The target is a DUF6434 domain-containing protein from Xanthomonas, possibly just one domain of it.

Target sequence: MRDTHEDPSSASGHVRFDWHSDPITRATPVDEHYRNTQNVRRFLVTMCGDGFAFDRAFMAWIRNGVAKTMGDVADEWRRRHTSNVPT

Starting minibinder, 75 residues: SYEKLKRLVKKKMRLLPERKKLLEKFFGAGSYKAQQRVAKEILRKIGVEVTDETIDLVFENVLDLWDEIEEAENQ

Predicted complex (target, then binder):
């Protein structure tokens, strides 16, 4: 019998990512189902610190359709705000 | 009923007379916790129960509502 080289069927059993409850990691893609949920905000505060806040330009950048992950989102916020004073 | 709640929050935020001032406060806040407090203030002013779900709906709507306000001002 041919072994399982091609299909643990778990690849097809995956449910769509739930932005409200599923664990977010740095690798999580920002897709068309992205929603600004408490789950997202907890991840970003964890990665960026208690000074994290959204501004309009950053919210627009998240939703701009350019391929990115939640790790990219955290890194970009930190890049914009890492020094001494967010302006 | 989530979709009905989503439409209700969006509609009520659009009709709120203070919406520009509240969004200025939201985007001018210096922390996520301050932004969350503004989101709760918005929910109270529009008469919607404050829950994690309705707070999320406010956060989801603020960008589009701000863009609408800016577009109206560029007349």
């Amino acid at each position: 019998m041919r072994d399982t080289h091609e299909d643990p069927s778990s690849a097809s059993g995956h449910v769509r990512f739930d932005w409200h409850s599923d664990p977010i990691t740095r690798a999580t893609p920002v897709d068309e189902h992205y929603r600004n949920t408490q789950n997202v905000r907890r991840f970003l505060v964890t990665m960026c610190g208690d000074g994290f806040a959204f501004d309009r330009a950053f919210m627009a950048w998240i939703r701009n359709g350019v391929a990115k992950t939640m790790g990219d989102v955290a890194d970009e916020w930190r890049r914009r705000h890492t020094s001494n004073v967010p302006t | 009923s989530y979709e009905k709640l989503k439409r209700l929050v969006k509609k009520k935020m659009r009709l709120l007379p203070e919406r520009k001032k509240l969004l200025e406060k939201f985007f001018g806040a210096g922390s996520y916790k301050a932004q969350q407090r503004v989101a709760k203030e918005i929910l109270r002013k529009i008469g919607v129960e404050v829950t994690d779900e309705t707070i999320d709906l406010v956060f989801e709507n603020v960008l589009d509502l701000w863009d609408e306000i800016e577009e109206a001002e560029n007349q």

The target's site combines helical residues (Q38, R41, V45, R56, M59, A60, R63) with loop residues (H20, R35 to T37, D50 to D55). Nothing here is measured: every structure and every effect on binding is a model's prediction. All mutations are in the binder, and each mutant is built on and compared with the best design so far.

What follows from E to L at position 60 and L to N at position 63, both in helix 4?

Prediction: The pair is strongly damaging. Binder E60 originally meets target R35 and hydrogen-bonds to the N36 backbone, while binder L63 rests on target R56, M59 and A60. Swapping polar and nonpolar character plausibly suits neither spot, but the mutant cannot be placed reliably.

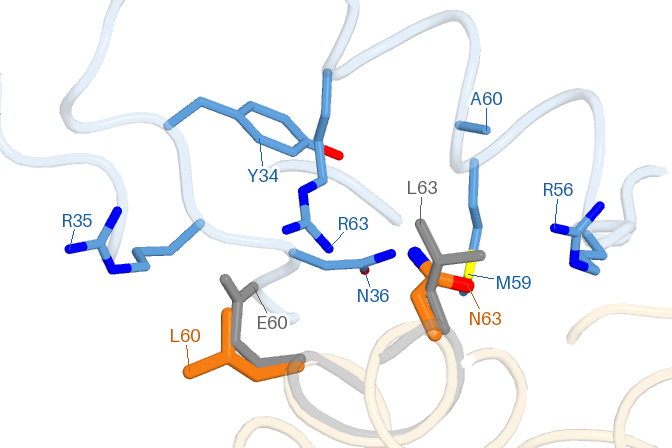
L63N and E60L laid onto the earlier pose near target R35, N36 and M59, with old side chains gray, new ones orange and target residues blue. These views use one predicted model apiece and draw its polar contacts as dashes; the text goes by what most predictions agree on, which may be fewer bonds.

How about Y to D at position 32, E to D at position 53 and E to D at position 60?

Prediction: This mutant outperforms the start in silico and becomes the best design so far. In helix 3, binder D32 gives up tyrosine's packing on target F52 but keeps the backbone hydrogen bond there, and now forms a salt bridge with target R41. Binder D60 only grazes target R35 and N36, and position 53 still has no lasting contact. The charge pairing is a likely benefit, though it is not isolated.

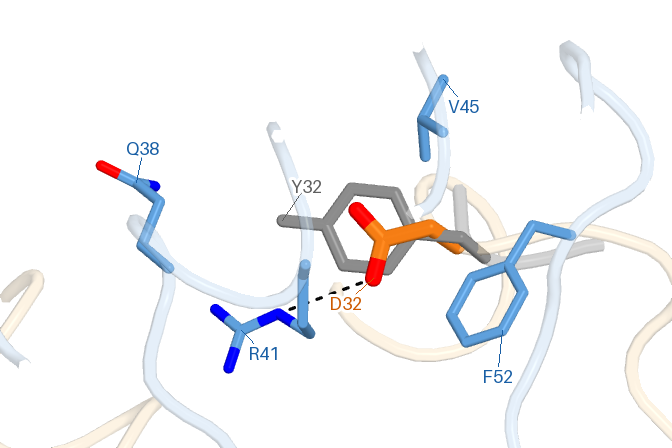
Y32D beside target R41, V45 and F52.

What comes of F to A at position 59 with L to E at position 63?

Prediction: These mutations are severely damaging, and no dependable pose emerges. Binder F59 normally lies against target R41 and F54, and L63 beside target M59. Removing the ring and adding a charge probably undermines this nonpolar core.

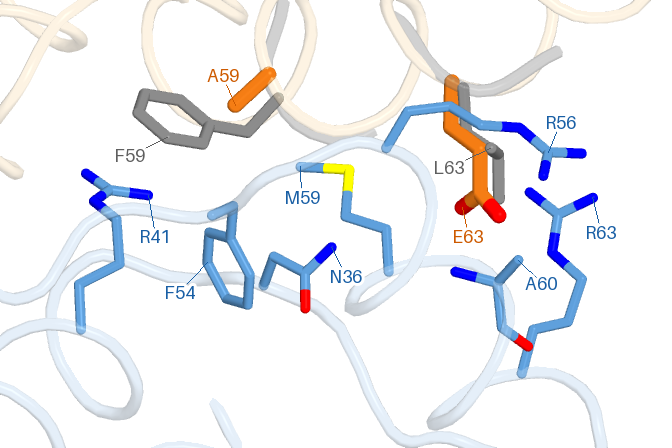
F59A and L63E laid onto the earlier pose near target R41, F54 and M59.

And F to H at position 26, in helix 2, with D to E at position 52, in helix 4?

Prediction: The mutant underperforms badly in silico. Histidine loses phenylalanine's contact with target M59, and glutamate loses a faint touch on target Q38. The binder shifts, and its D32 stops packing on target R41 and V45, so the harm may extend beyond the mutated positions.

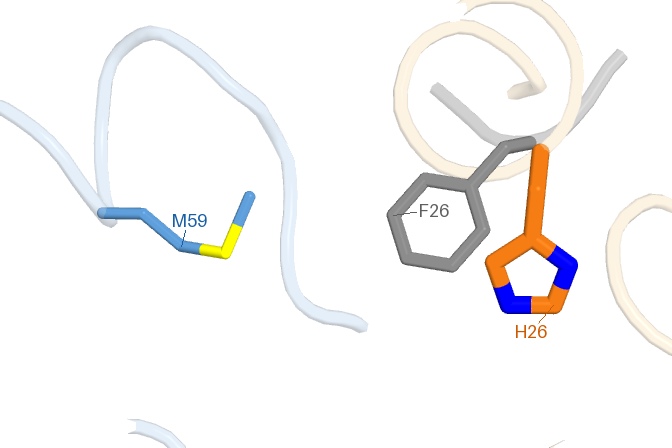
F26H near target M59.

What if helix 4 takes D to I at position 53, L to F at position 63 and I to L at position 69?

Prediction: The combination is highly damaging. Binder F63 still covers target M59, A60 and R63 but leaves R56, which also loses its salt bridge to binder D67. Positions 53 and 69 make no stable target contact before or after. The ring may fit less well than leucine.

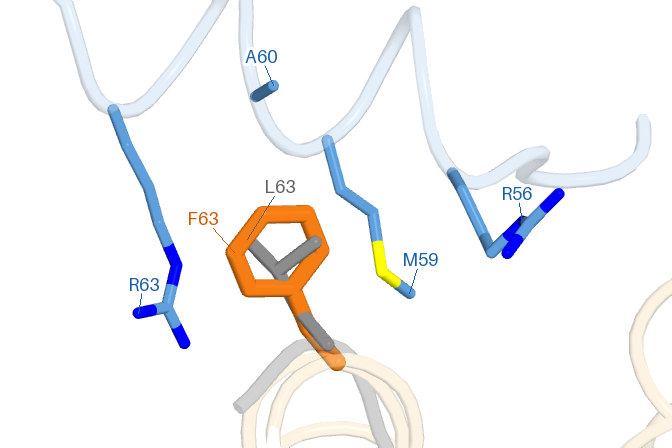
L63F among target R56, M59, A60 and R63.

What is the effect of Y to D at position 2, in helix 1, with F to Q at position 59?

Prediction: It is strongly damaging. Binder Q59 hydrogen-bonds to target R41 and the N36 backbone but abandons F54, and binder D56 loses its salt bridge to R41. Position 2 loses only a brush with target H20. Hydrogen bonds seem a poor substitute for aromatic packing here.

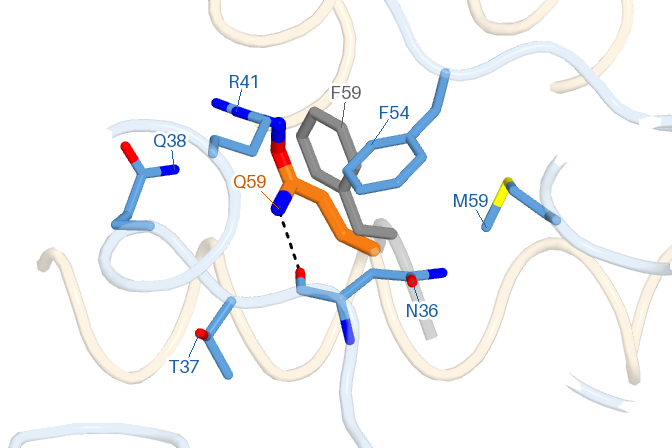
F59Q near target N36, R41 and F54.

How does F to M at position 26 fare alongside A to N at position 29, in a loop?

Prediction: The pair falls far behind in silico. Binder M26 lets go of target M59, and N29 loses alanine's light touch on target A53. The salt bridge from binder D56 to target R41 also disappears, perhaps because the binder seats differently.

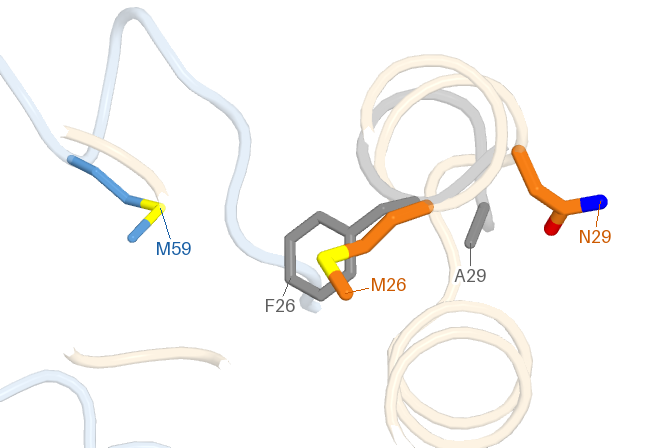
F26M and A29N, with target M59.

What about D to Y at position 56 and W to Y at position 66, both in helix 4?

Prediction: The mutant underperforms in silico. Binder Y56 spreads over target H20, R35, N36 and T37, but lacks aspartate's salt bridge to R41 and hydrogen bond to the Q38 backbone. Binder Y66 leans on target R56 as tryptophan does. Broader packing apparently cannot replace those polar links.

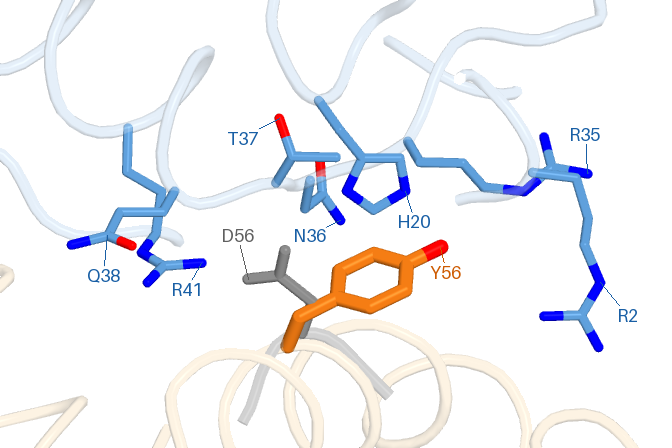
D56Y near target H20, R35, T37 and R41.

What happens with G to S at position 30, D to W at position 56 and D to E at position 60?

Prediction: Together they are very damaging. Binder W56 merely rests against target Q38, without aspartate's polar bonds. The binder's loop residue 30 still skims target G51 and A53, and E60 skims R35. Losing the acid at position 56 is the likeliest cause.

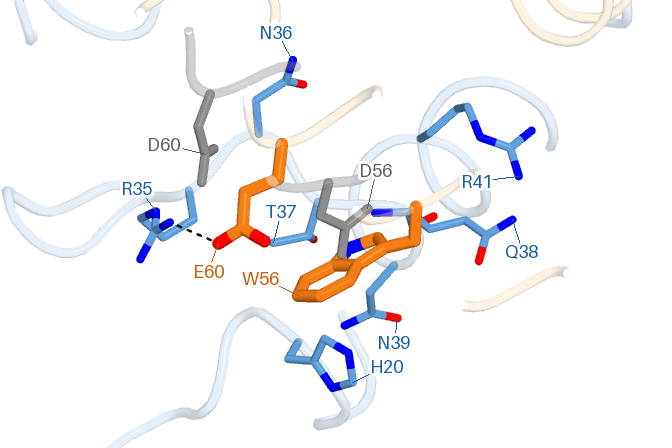
D56W and D60E near target R35, Q38 and R41.

Where does Y to R at position 2 lead when paired with Q to V at position 35?

Prediction: The mutant does much worse in silico. In helix 3, binder Q35 lies on target A53 and F54 and hydrogen-bonds to the F54 backbone. Valine, short and nonpolar, keeps only A53. Binder R2 settles against target H20, evidently without compensating.

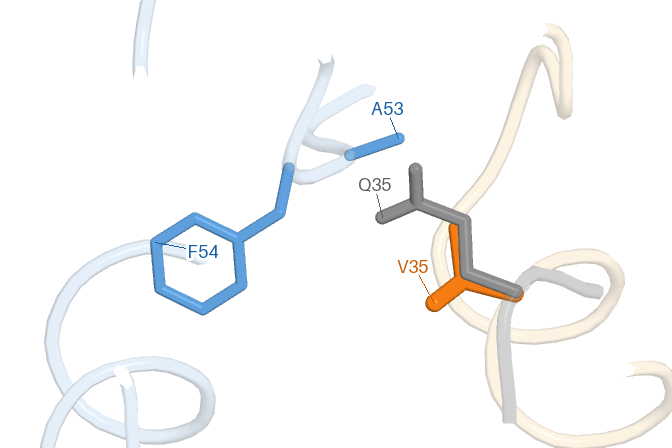
Q35V beside target A53 and F54.

What results from D to E at position 53, L to F at position 63 and D to S at position 67?

Prediction: The set is damaging. This time binder F63 retains all of leucine's partners, and position 53 stays out of contact. Binder S67 cannot maintain the salt bridge to target R56. That loss or the ring's bulk could be responsible.

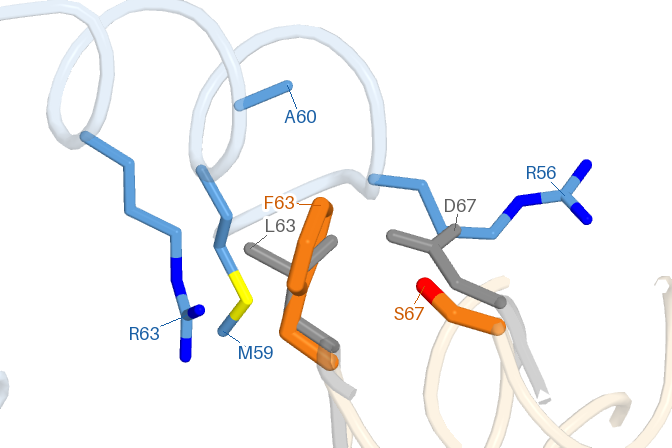
L63F and D67S near target R56, M59 and R63.

How do D to Y at position 32, D to E at position 53 and L to P at position 63 combine?

Prediction: They are severely damaging. Binder Y32 regains its original contacts at the cost of the salt bridge to target R41, while E53 engages nothing. Binder P63 holds only target M59. Proline also tends to break helices, making it the main suspect.

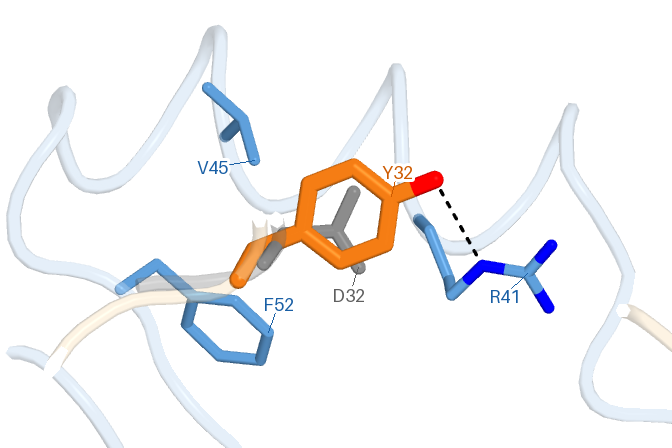
D32Y beside target R41, V45 and F52.

What about Q to Y at position 35, D to W at position 53 and L to W at position 63?

Prediction: This mutant underperforms by a wide margin in silico. Binder Y35 keeps the hydrogen bond to the target's F54 backbone, W53 reaches target H20, and W63 extends to target N36, F54 and D55. However, the pose moves, pulling binder F27 off target D55 and M59. The added bulk seems to disturb the fit.

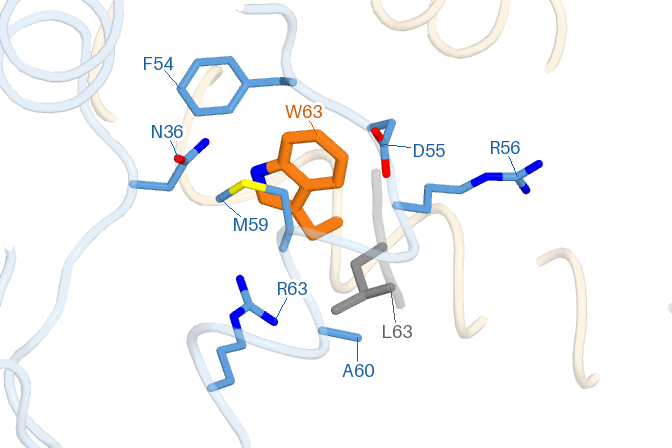
L63W among target N36, F54, R56 and M59.

What follows from R to K at position 19, in helix 2, with L to A at position 57, in helix 4?

Prediction: The pair is advantageous and carries forward in the best design so far. Neither position contacts the target persistently, before or after. Elsewhere, binder Y2 settles on target H20 and R35, and binder E3 pairs with R35, while the links from binder F26 to target M59 and binder D67 to target R56 lapse. Similar shifts appear in an unsuccessful mutant, so contacts do not explain the gain.

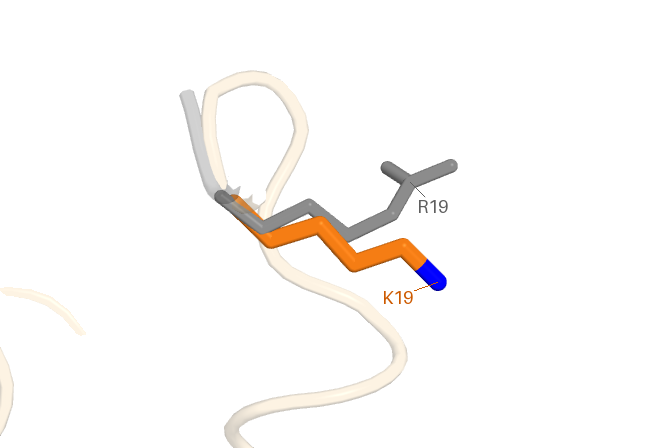
R19K, with no target residue near enough to draw.

How does the binder respond to Y to Q at position 2, K to P at position 6 and L to I at position 63?

Prediction: It underperforms in silico. Binder Q2 loses tyrosine's hold on target H20 and R35. Binder P6 removes a positive charge near target R35 but may distort helix 1. Binder I63 retains target M59 and A60 yet misses R56 and R63, suggesting that side-chain shape matters.

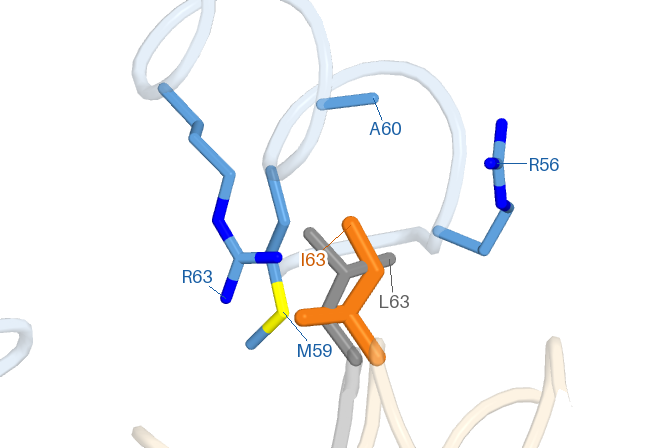
L63I near target R56, M59, A60 and R63.

And Y to T at position 2, D to N at position 56 and D to E at position 60?

Prediction: These mutations are damaging. Binder N56 keeps aspartate's partners, but its salt bridge to target R41 becomes a hydrogen bond. Binder E60 trades hydrogen bonds with target N36 for a salt bridge to R35, and T2 swaps ring packing for a hydrogen bond to R35. Any of these exchanges could carry the cost.

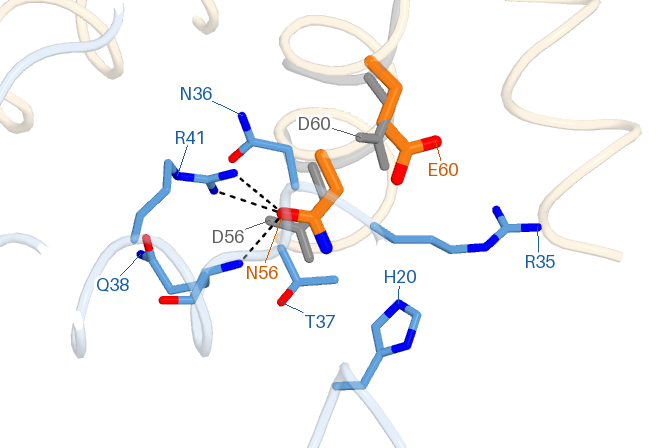
D56N and D60E near target R35, N36 and R41.

What comes of D to S at position 52 with D to K at position 56?

Prediction: The change is strongly damaging, leaving no trustworthy pose. Beforehand, binder D52 hydrogen-bonds to target Q38 and binder D56 pairs with target R41. Lysine would probably repel that arginine.

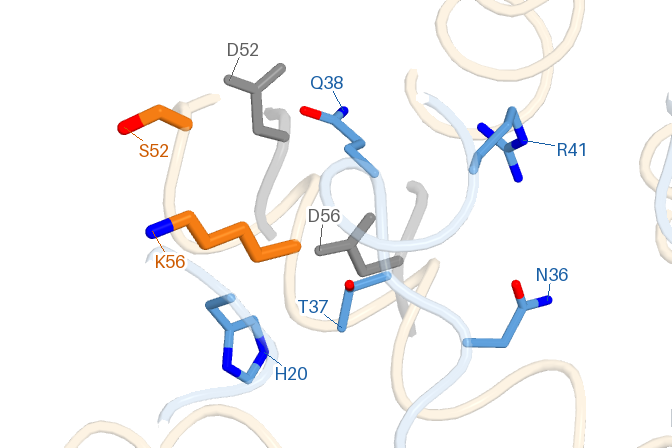
D56K and D52S near target T37, Q38 and R41.

The best design overall carries R to K at position 19, Y to D at position 32, E to D at positions 53 and 60, and L to A at position 57. It far outperforms the start in silico, and its interface is predicted with confidence.

Final sequence: SYEKLKRLVKKKMRLLPEKKKLLEKFFGAGSDKAQQRVAKEILRKIGVEVTDDTIDAVFDNVLDLWDEIEEAENQ

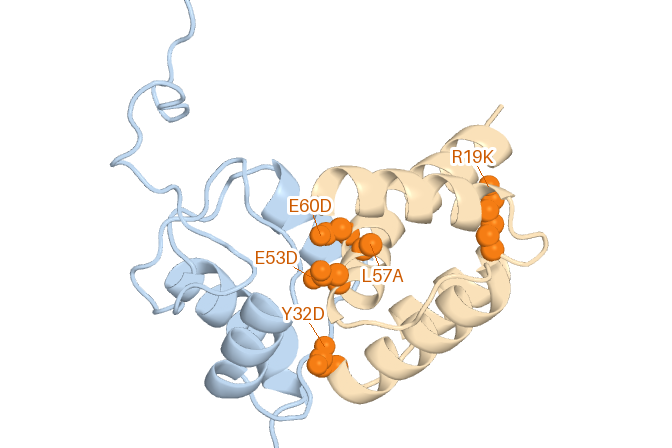
The whole final complex, with the target pale blue, the binder pale orange and side chains that differ from the start as orange spheres.

For this target, the predictions favor a nonpolar core edged with acids, though grouped mutations leave individual contributions uncertain. In the core, binder F59 covers target R41 and F54, while L63, helped by F27 and V62, covers the patch around target M59. Binder D32 and D56 pair with target R41, and D64 and D67 with target R63. Binder Q35 bonds to the target's F54 backbone, D52 to Q38 and D60 to N36, while binder Y2 and E3 meet target R35.

The predictions argue against replacing the ring at binder position 59, the acid at 56 or the glutamine at 35, and against prolines within helices. At position 63, every mutant carrying a polar, bulkier or differently shaped residue falls behind, so leucine remains the favored choice.